Target, ferrous iron transport protein A from Bacteroidota: MKLSELKYGETASITGLSDQCRGEARRRLLDLGFVRGTIITVQNISPLGNPIAYSLRDTLIALRKEQADKVFVEREVLKNE

Starting minibinder: DNNEKEKEKIINILAKIILILLEILQQGKESKKIAKIMAKIIKILIRLAEKLGKKVILDEEDQEKVDELDNEQ

This is the structural model for those sequences.
Amino acid sequence: MKLSELKYGETASITGLSDQCRGEARRRLLDLGFVRGTIITVQNISPLGNPIAYSLRDTLIALRKEQADKVFVEREVLKNE
Amino acid sequence: DNNEKEKEKIINILAKIILILLEILQQGKESKKIAKIMAKIIKILIRLAEKLGKKVILDEEDQEKVDELDNEQ
Repeated sequence: MKLSELKYGETASITGLSDQCRGEARRRLLDLGFVRGTIITVQNISPLGNPIAYSLRDTLIALRKEQADKVFVEREVLKNE
Repeated sequence: DNNEKEKEKIINILAKIILILLEILQQGKESKKIAKIMAKIIKILIRLAEKLGKKVILDEEDQEKVDELDNEQ
């Protein structure tokens, strides 16, 4: 699923970056820790829903939906259905 | 331990204000003078969050816009 699909307070593990994320934008995200296995949490959402502040390692990262759409995650919320 | 919980509460408030300001700047309806003030406030809030132990990073486009507004004379 995409990082942008997480709701407030949800936690997920990064699985990778989209092939559409290229060049300097990709390098910047990788340097910030957007690599497979890193835990990320939705910490704050703006009143209109964009940007969203994510917590990753010891950093708060404010991303627009365009960039968050390029990050893939796997949700850690336990589901009972 | 209580001190760490208070720092997290303050950081959360700072983050909310930063997001609100970024959202307003993206709409672009404010005067250039007001936009410059908002950019300065964003940088101040980021610095305060860092002093409380939380590094704050903006999306590249937002960081560039904030830097451009703050660097104009």

The binder's first helix lies across the target's N44 to A53 segment, which includes an exposed loop. A short binder strand pairs with the backbone of target L60 and A62, and the residues after it reach target R64. All structures and outcomes here are in silico predictions, not measurements. Mutations are always in the binder, and each trial is compared with the incumbent, the best design so far.

## Trial 1

L19A, K54L and D59E make predicted binding much weaker. L19 fills a patch spanning target N44 to A53, which alanine only grazes. L54 cannot keep lysine's hydrogen bond to target S55, and E59 gains contact with target L63 and Q67 but loses its backbone bond to A62. Any of these losses could matter.

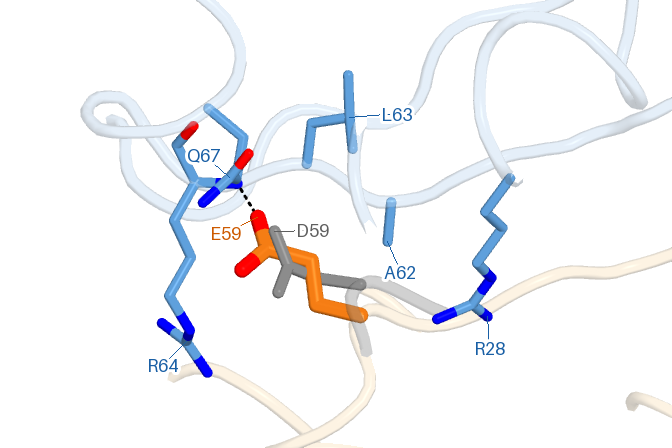
D59E near target A62, L63, R64 and Q67, with the old side chain gray, the new one orange and target residues blue. Only one of the repeated predictions is pictured each time, with dashes for its possible hydrogen bonds; the text counts only contacts that most of the models share.

## Trial 2

With E23R, V56A, I57V and D59L, predicted binding is far weaker. Arginine loses E23's hydrogen bonds to target S46 and the L48 backbone. Positions 57 and 59 both lose backbone bonds to target A62, suggesting that the strand pairing frays.

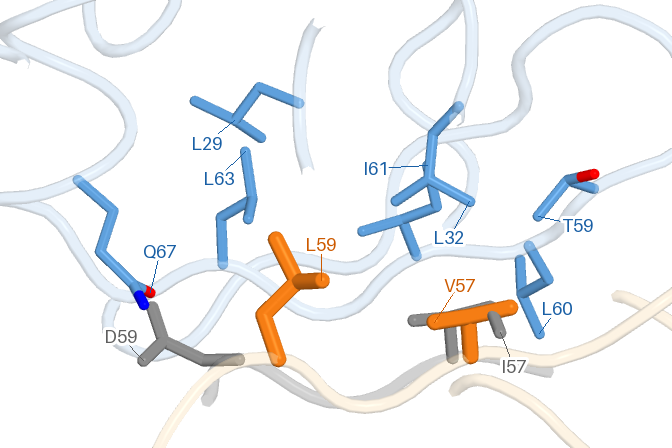
I57V and D59L near target L32, T59, L60 and L63.

## Trial 3

I20Y, K54N and K55L weaken predicted binding sharply. The original residues touch target P47, S55 and L60 respectively, but the variant has no reliable placement, so its contacts cannot explain the loss.

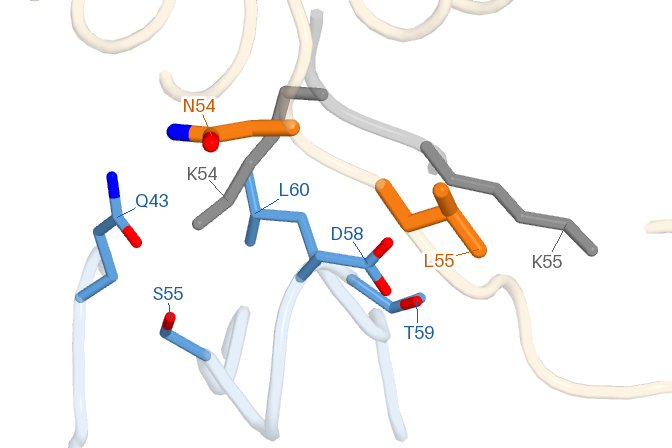
K54N and K55L, overlaid on the incumbent's pose, near target S55, D58, T59 and L60.

## Trial 4

A15M and K54R give stronger predicted binding, and both are kept. Alanine scarcely reaches the target, whereas the long, flexible methionine rests against target N44, A53 and L60. Arginine keeps the hydrogen bond to target S55 and adds one to the D58 backbone. Both changes plausibly help.

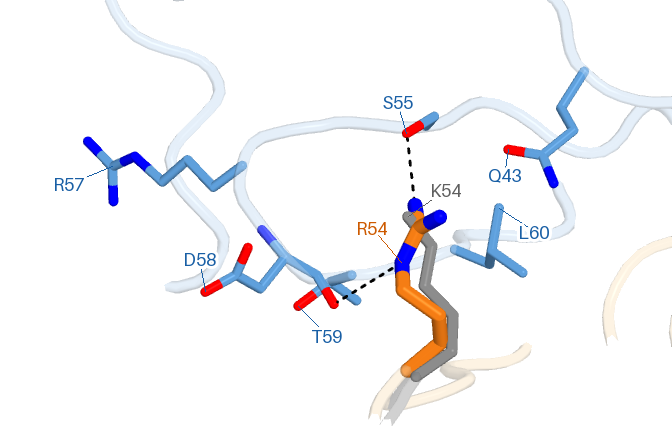
K54R near target S55, D58 and L60.

## Trial 5

After E23Y and I57H, predicted binding is weaker. Histidine preserves the strand pairing, though it sets a polar ring against hydrophobic target L32. Tyrosine still touches target L48 but gives up glutamate's hydrogen bonds to the loop, the more visible loss.

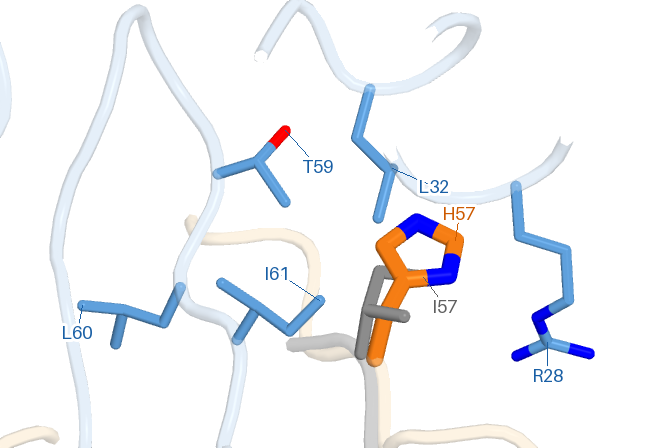
I57H near target L32, T59 and L60.

## Trial 6

K16Q and K55P strengthen predicted binding and join the incumbent. Where lysine only brushes target N44, glutamine's amide hydrogen-bonds to it and to the I45 backbone. Proline loses contact with target T59 but keeps the backbone bond to L60, and may stiffen the approach to the strand.

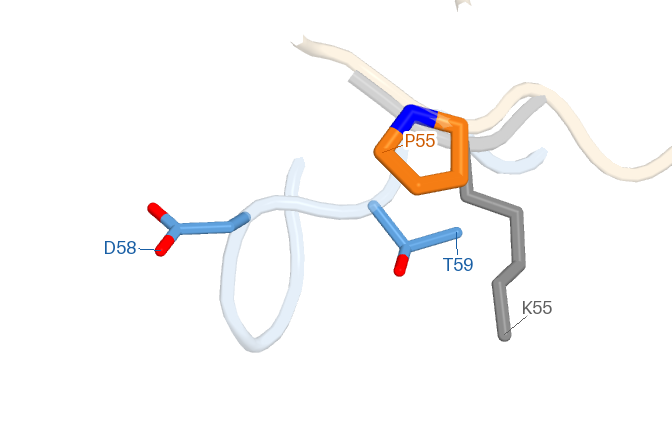
K55P near target D58 and T59.

## Trial 7

Predicted binding is weaker with I11L and E23D. Position 11 loses its marginal contact. Aspartate keeps the hydrogen bonds to target S46 and L48 and adds a salt bridge to R64, while binder L19 loses target I52. The shorter acid may shift the helix, but the contacts give no clear cause.

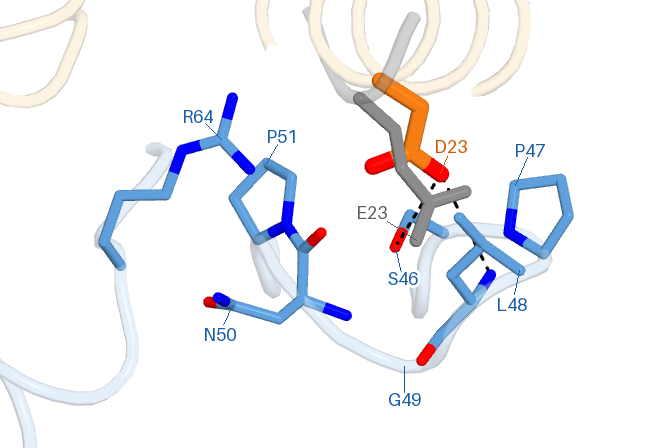
E23D near target S46, L48 and R64.

## Trial 8

L19V and I57V leave predicted binding about the same, so the incumbent stays. Valine at 19 touches only target S46 and P51, while valine at 57 keeps isoleucine's contacts. Binder E23 gains contacts with the loop, perhaps offsetting the smaller side chains.

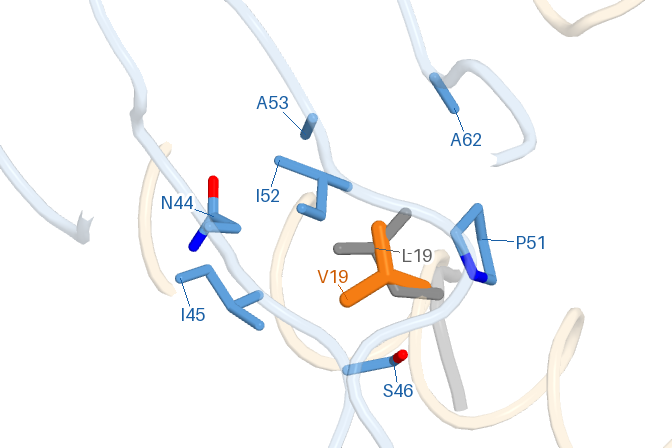
L19V near target N44, S46, P51 and I52.

## Trial 9

Combining L19V, V56P and L58F makes predicted binding much weaker. The complex is too uncertain to read contacts from. Since L19V was just tolerated, suspicion falls on the strand, where V56 lies against target L60 and proline could distort the pairing.

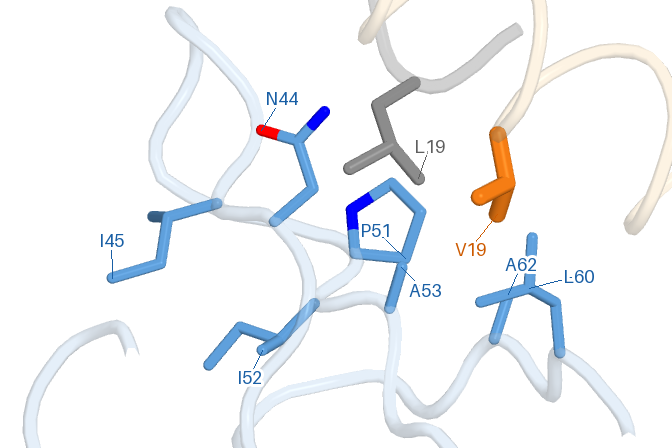
L19V near target N44, I45, P51, I52 and A53.

## Trial 10

Q27M, D59E and D62L produce stronger predicted binding, and all are carried forward. The longer E59 reaches target L63 and Q67 and forms a salt bridge with R64, this time keeping the backbone bond to A62. Leucine at 62 trades aspartate's salt bridge for packing against target P51, A62, L63 and R64. The pair seems to add nonpolar contact while still countering the arginine's charge. Position 27 remains peripheral.

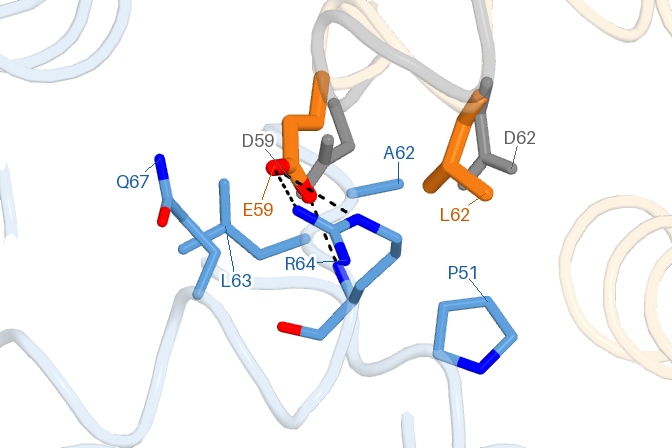
D59E and D62L near target P51, A62, L63, R64 and Q67.

## Trial 11

With E8N, E23N, L58F and L62H, predicted binding falls steeply. Asparagine at 23 loses the hydrogen bonds to target S46 and G49, and histidine at 62 no longer touches target A62 or L63. These losses probably outweigh F58's closer contact with target A62.

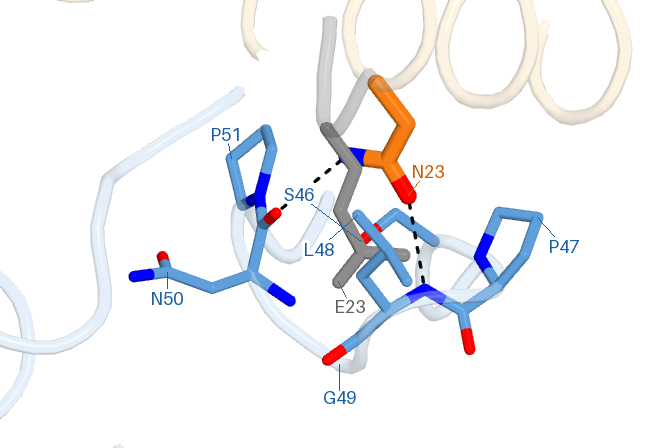
E23N near the target loop from S46 to P51.

## Trial 12

I20T, A49I and E61A leave predicted binding essentially unchanged, and none is adopted here. Threonine touches target P47 as isoleucine does, and I49 just reaches target L60. A61 loses a salt bridge to target R64, while binder R54 gains one to target D58 and binder N12 hydrogen-bonds to target Y8.

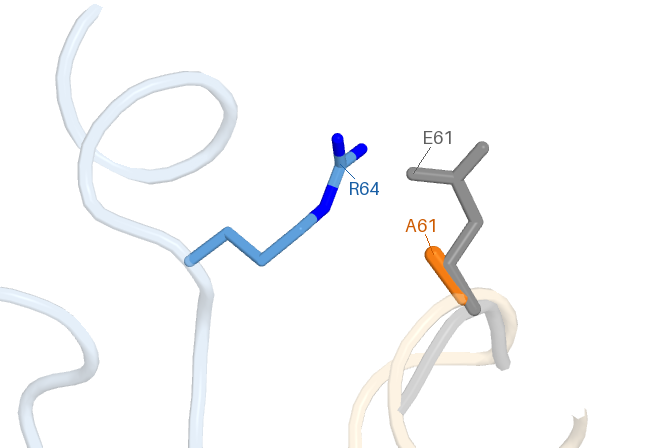
E61A near target R64.

## Trial 13

For I20T and E61A alone, predicted binding again holds level, and the incumbent stands. The contact with target P47 survives, and the previous trial's gains are absent. E61's salt bridge therefore looks dispensable, perhaps because binder E59 also pairs with target R64.

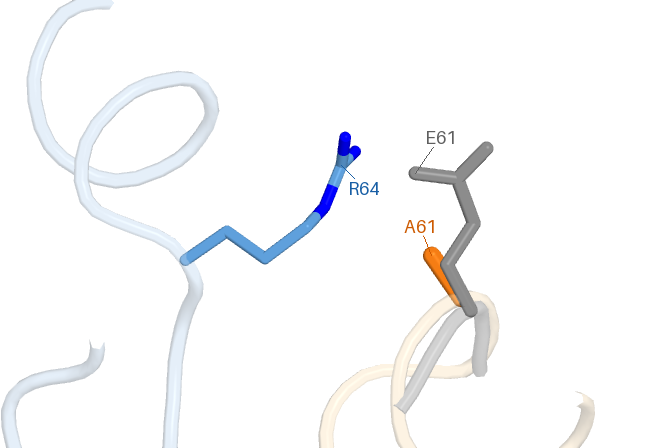
E61A beside target R64.

## Trial 14

L22W, I57W and E60W make predicted binding far weaker. W22 spreads from target P51 to A62, L63 and R64, W57 exchanges target T59 for R28 and I61, and W60 loses the salt bridge to target R28. Binder M15 also loses target N44 and A53, suggesting that the bulky rings displace the helix.

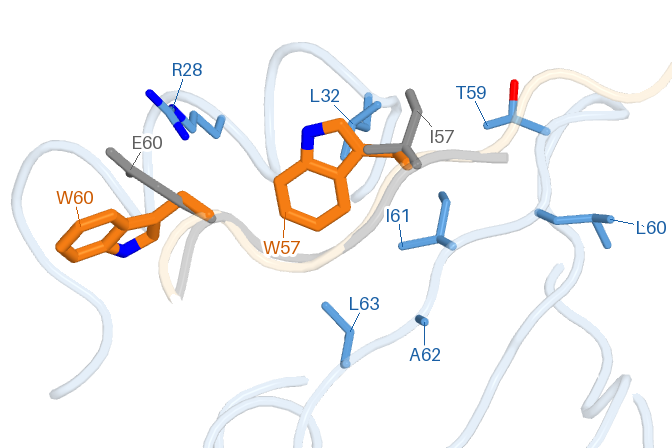
I57W and E60W near target R28, L32, T59 and I61.

## Trial 15

Predicted binding is stronger with I20T, A49I, E64D and E72M, which form the new incumbent. T20 keeps target P47, I49 grazes target L60, and the bonds to target Y8 and D58 from trial 12 return. That trial, which also carried E61A, brought no gain, and positions 64 and 72 make no lasting contact, so the contacts do not fully explain the improvement.

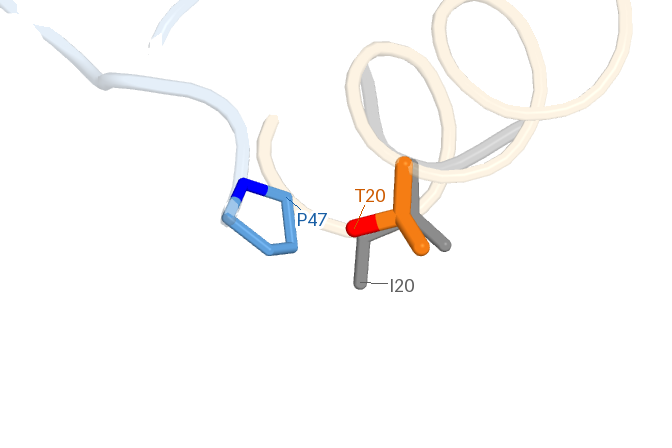
I20T near target P47.

## Trial 16

E23M, R54K and V56W leave predicted binding much weaker. Methionine lies along the loop but cannot replace glutamate's hydrogen bonds to target S46, L48, G49 and N50. Lysine keeps the positive charge yet loses the bonds to target S55 and D58. Tryptophan's added contact with target A62 apparently cannot compensate.

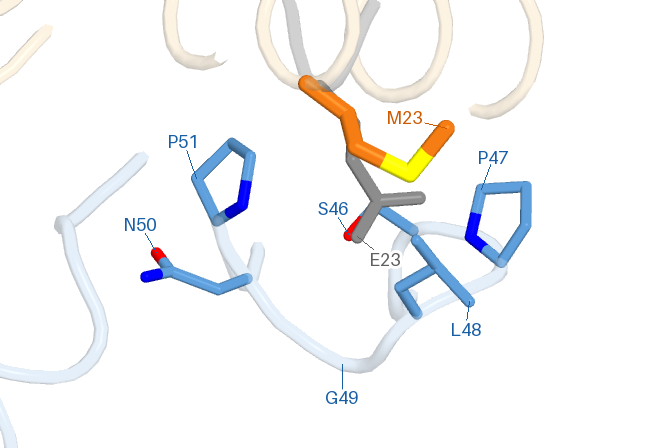
E23M near the target loop from S46 to P51.

## Trial 17

I11T, M15F, L19Y and L58M greatly weaken predicted binding. F15 shifts from target N44 toward I61 and A62, while Y19 hydrogen-bonds to target N44 but leaves I52 and A53. Binder N12 and Q16 both lose their bonds to target N44, as though the rings crowd the helix. Positions 11 and 58 stay marginal.

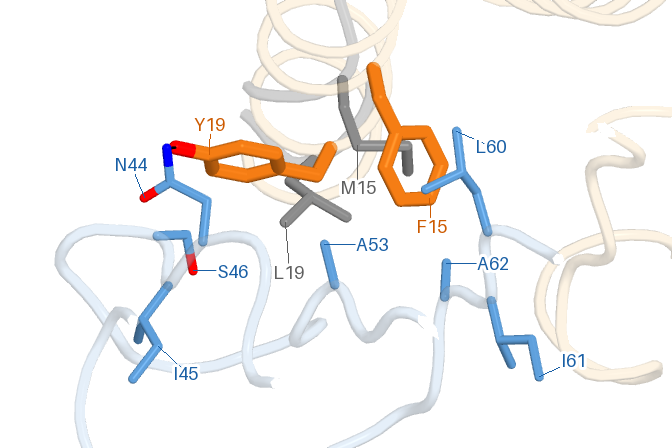
L19Y and M15F near target N44, S46, A53, L60 and A62.

## Trial 18

With M15H, Q16M, T20K and G53Y, predicted binding is far weaker. Histidine loses target N44, and methionine at 16 cannot reproduce glutamine's hydrogen bonds to target N44 and I45. K20 still touches target P47, and Y53 finds no partner. A looser hold around target N44 is the likely cost.

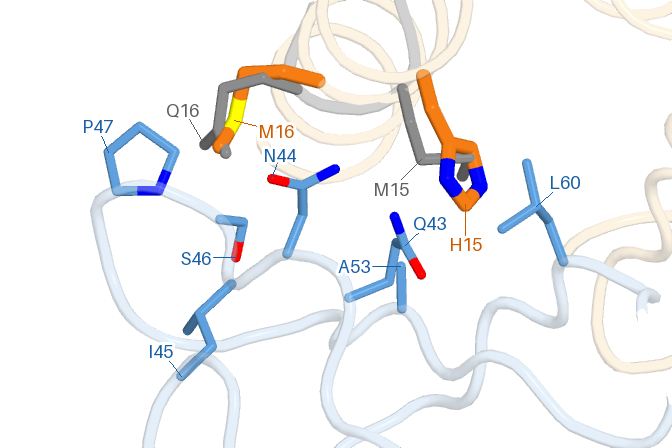
M15H and Q16M near target N44, I45, A53 and L60.

## Trial 19

E23D and E60Y yield weaker predicted binding. The shorter aspartate keeps its hydrogen bonds to target S46 and L48 but loses those to the G49 and N50 backbone. Tyrosine still touches target R28, without a salt bridge. Either loss could contribute.

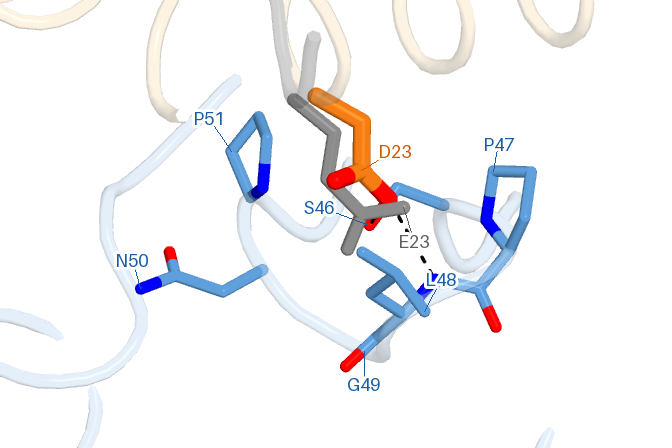
E23D near target S46, L48, G49 and N50.

## What the target wants

The best design comes from trial 15, with predicted binding far stronger than at the start: DNNEKEKEKIINILMQIILTLLEILQMGKESKKIAKIMAKIIKILIRLIEKLGRPVILEEELQDKVDELDNMQ

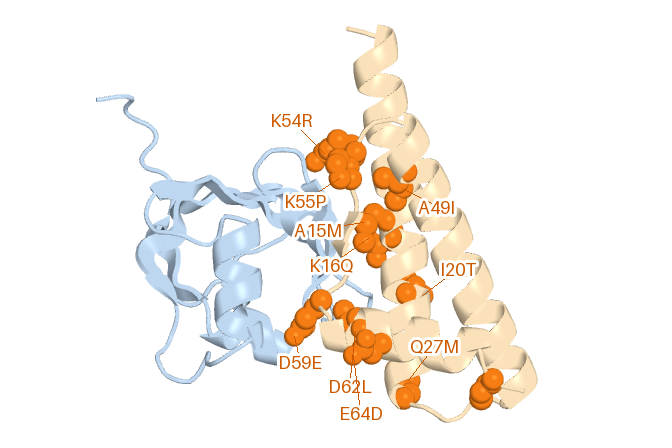
The final complex, with the target pale blue, the binder pale orange and side chains that differ from the start as orange spheres.

Because mutations came in groups, preferences at single positions are inferences. On the binder's first helix, the predictions favor methionine at 15 and leucine at 19 over the patch around target N44 and A53, though valine at 19 can be tolerated. They favor glutamine at 16 for hydrogen bonds to target N44 and I45, and glutamate at 23 for the S46 to N50 loop. Every variant that replaces E23, even with aspartate, has weaker predicted binding.

Around the binder's strand, they favor arginine at 54 for target S55 and D58, proline at 55, and isoleucine or valine at 57 against target L32, with backbone pairing to target L60 and A62 intact. Beyond it, glutamate at 59 and leucine at 62 suit the surface around target R64, and glutamate at 60 complements target R28. Binder positions 20 and 61 accept smaller residues.

The changes to avoid are aromatic rings at binder positions 15, 19, 22 and 57, proline at 56, and anything that strips the hydrogen bonds from 16, 23 or 54.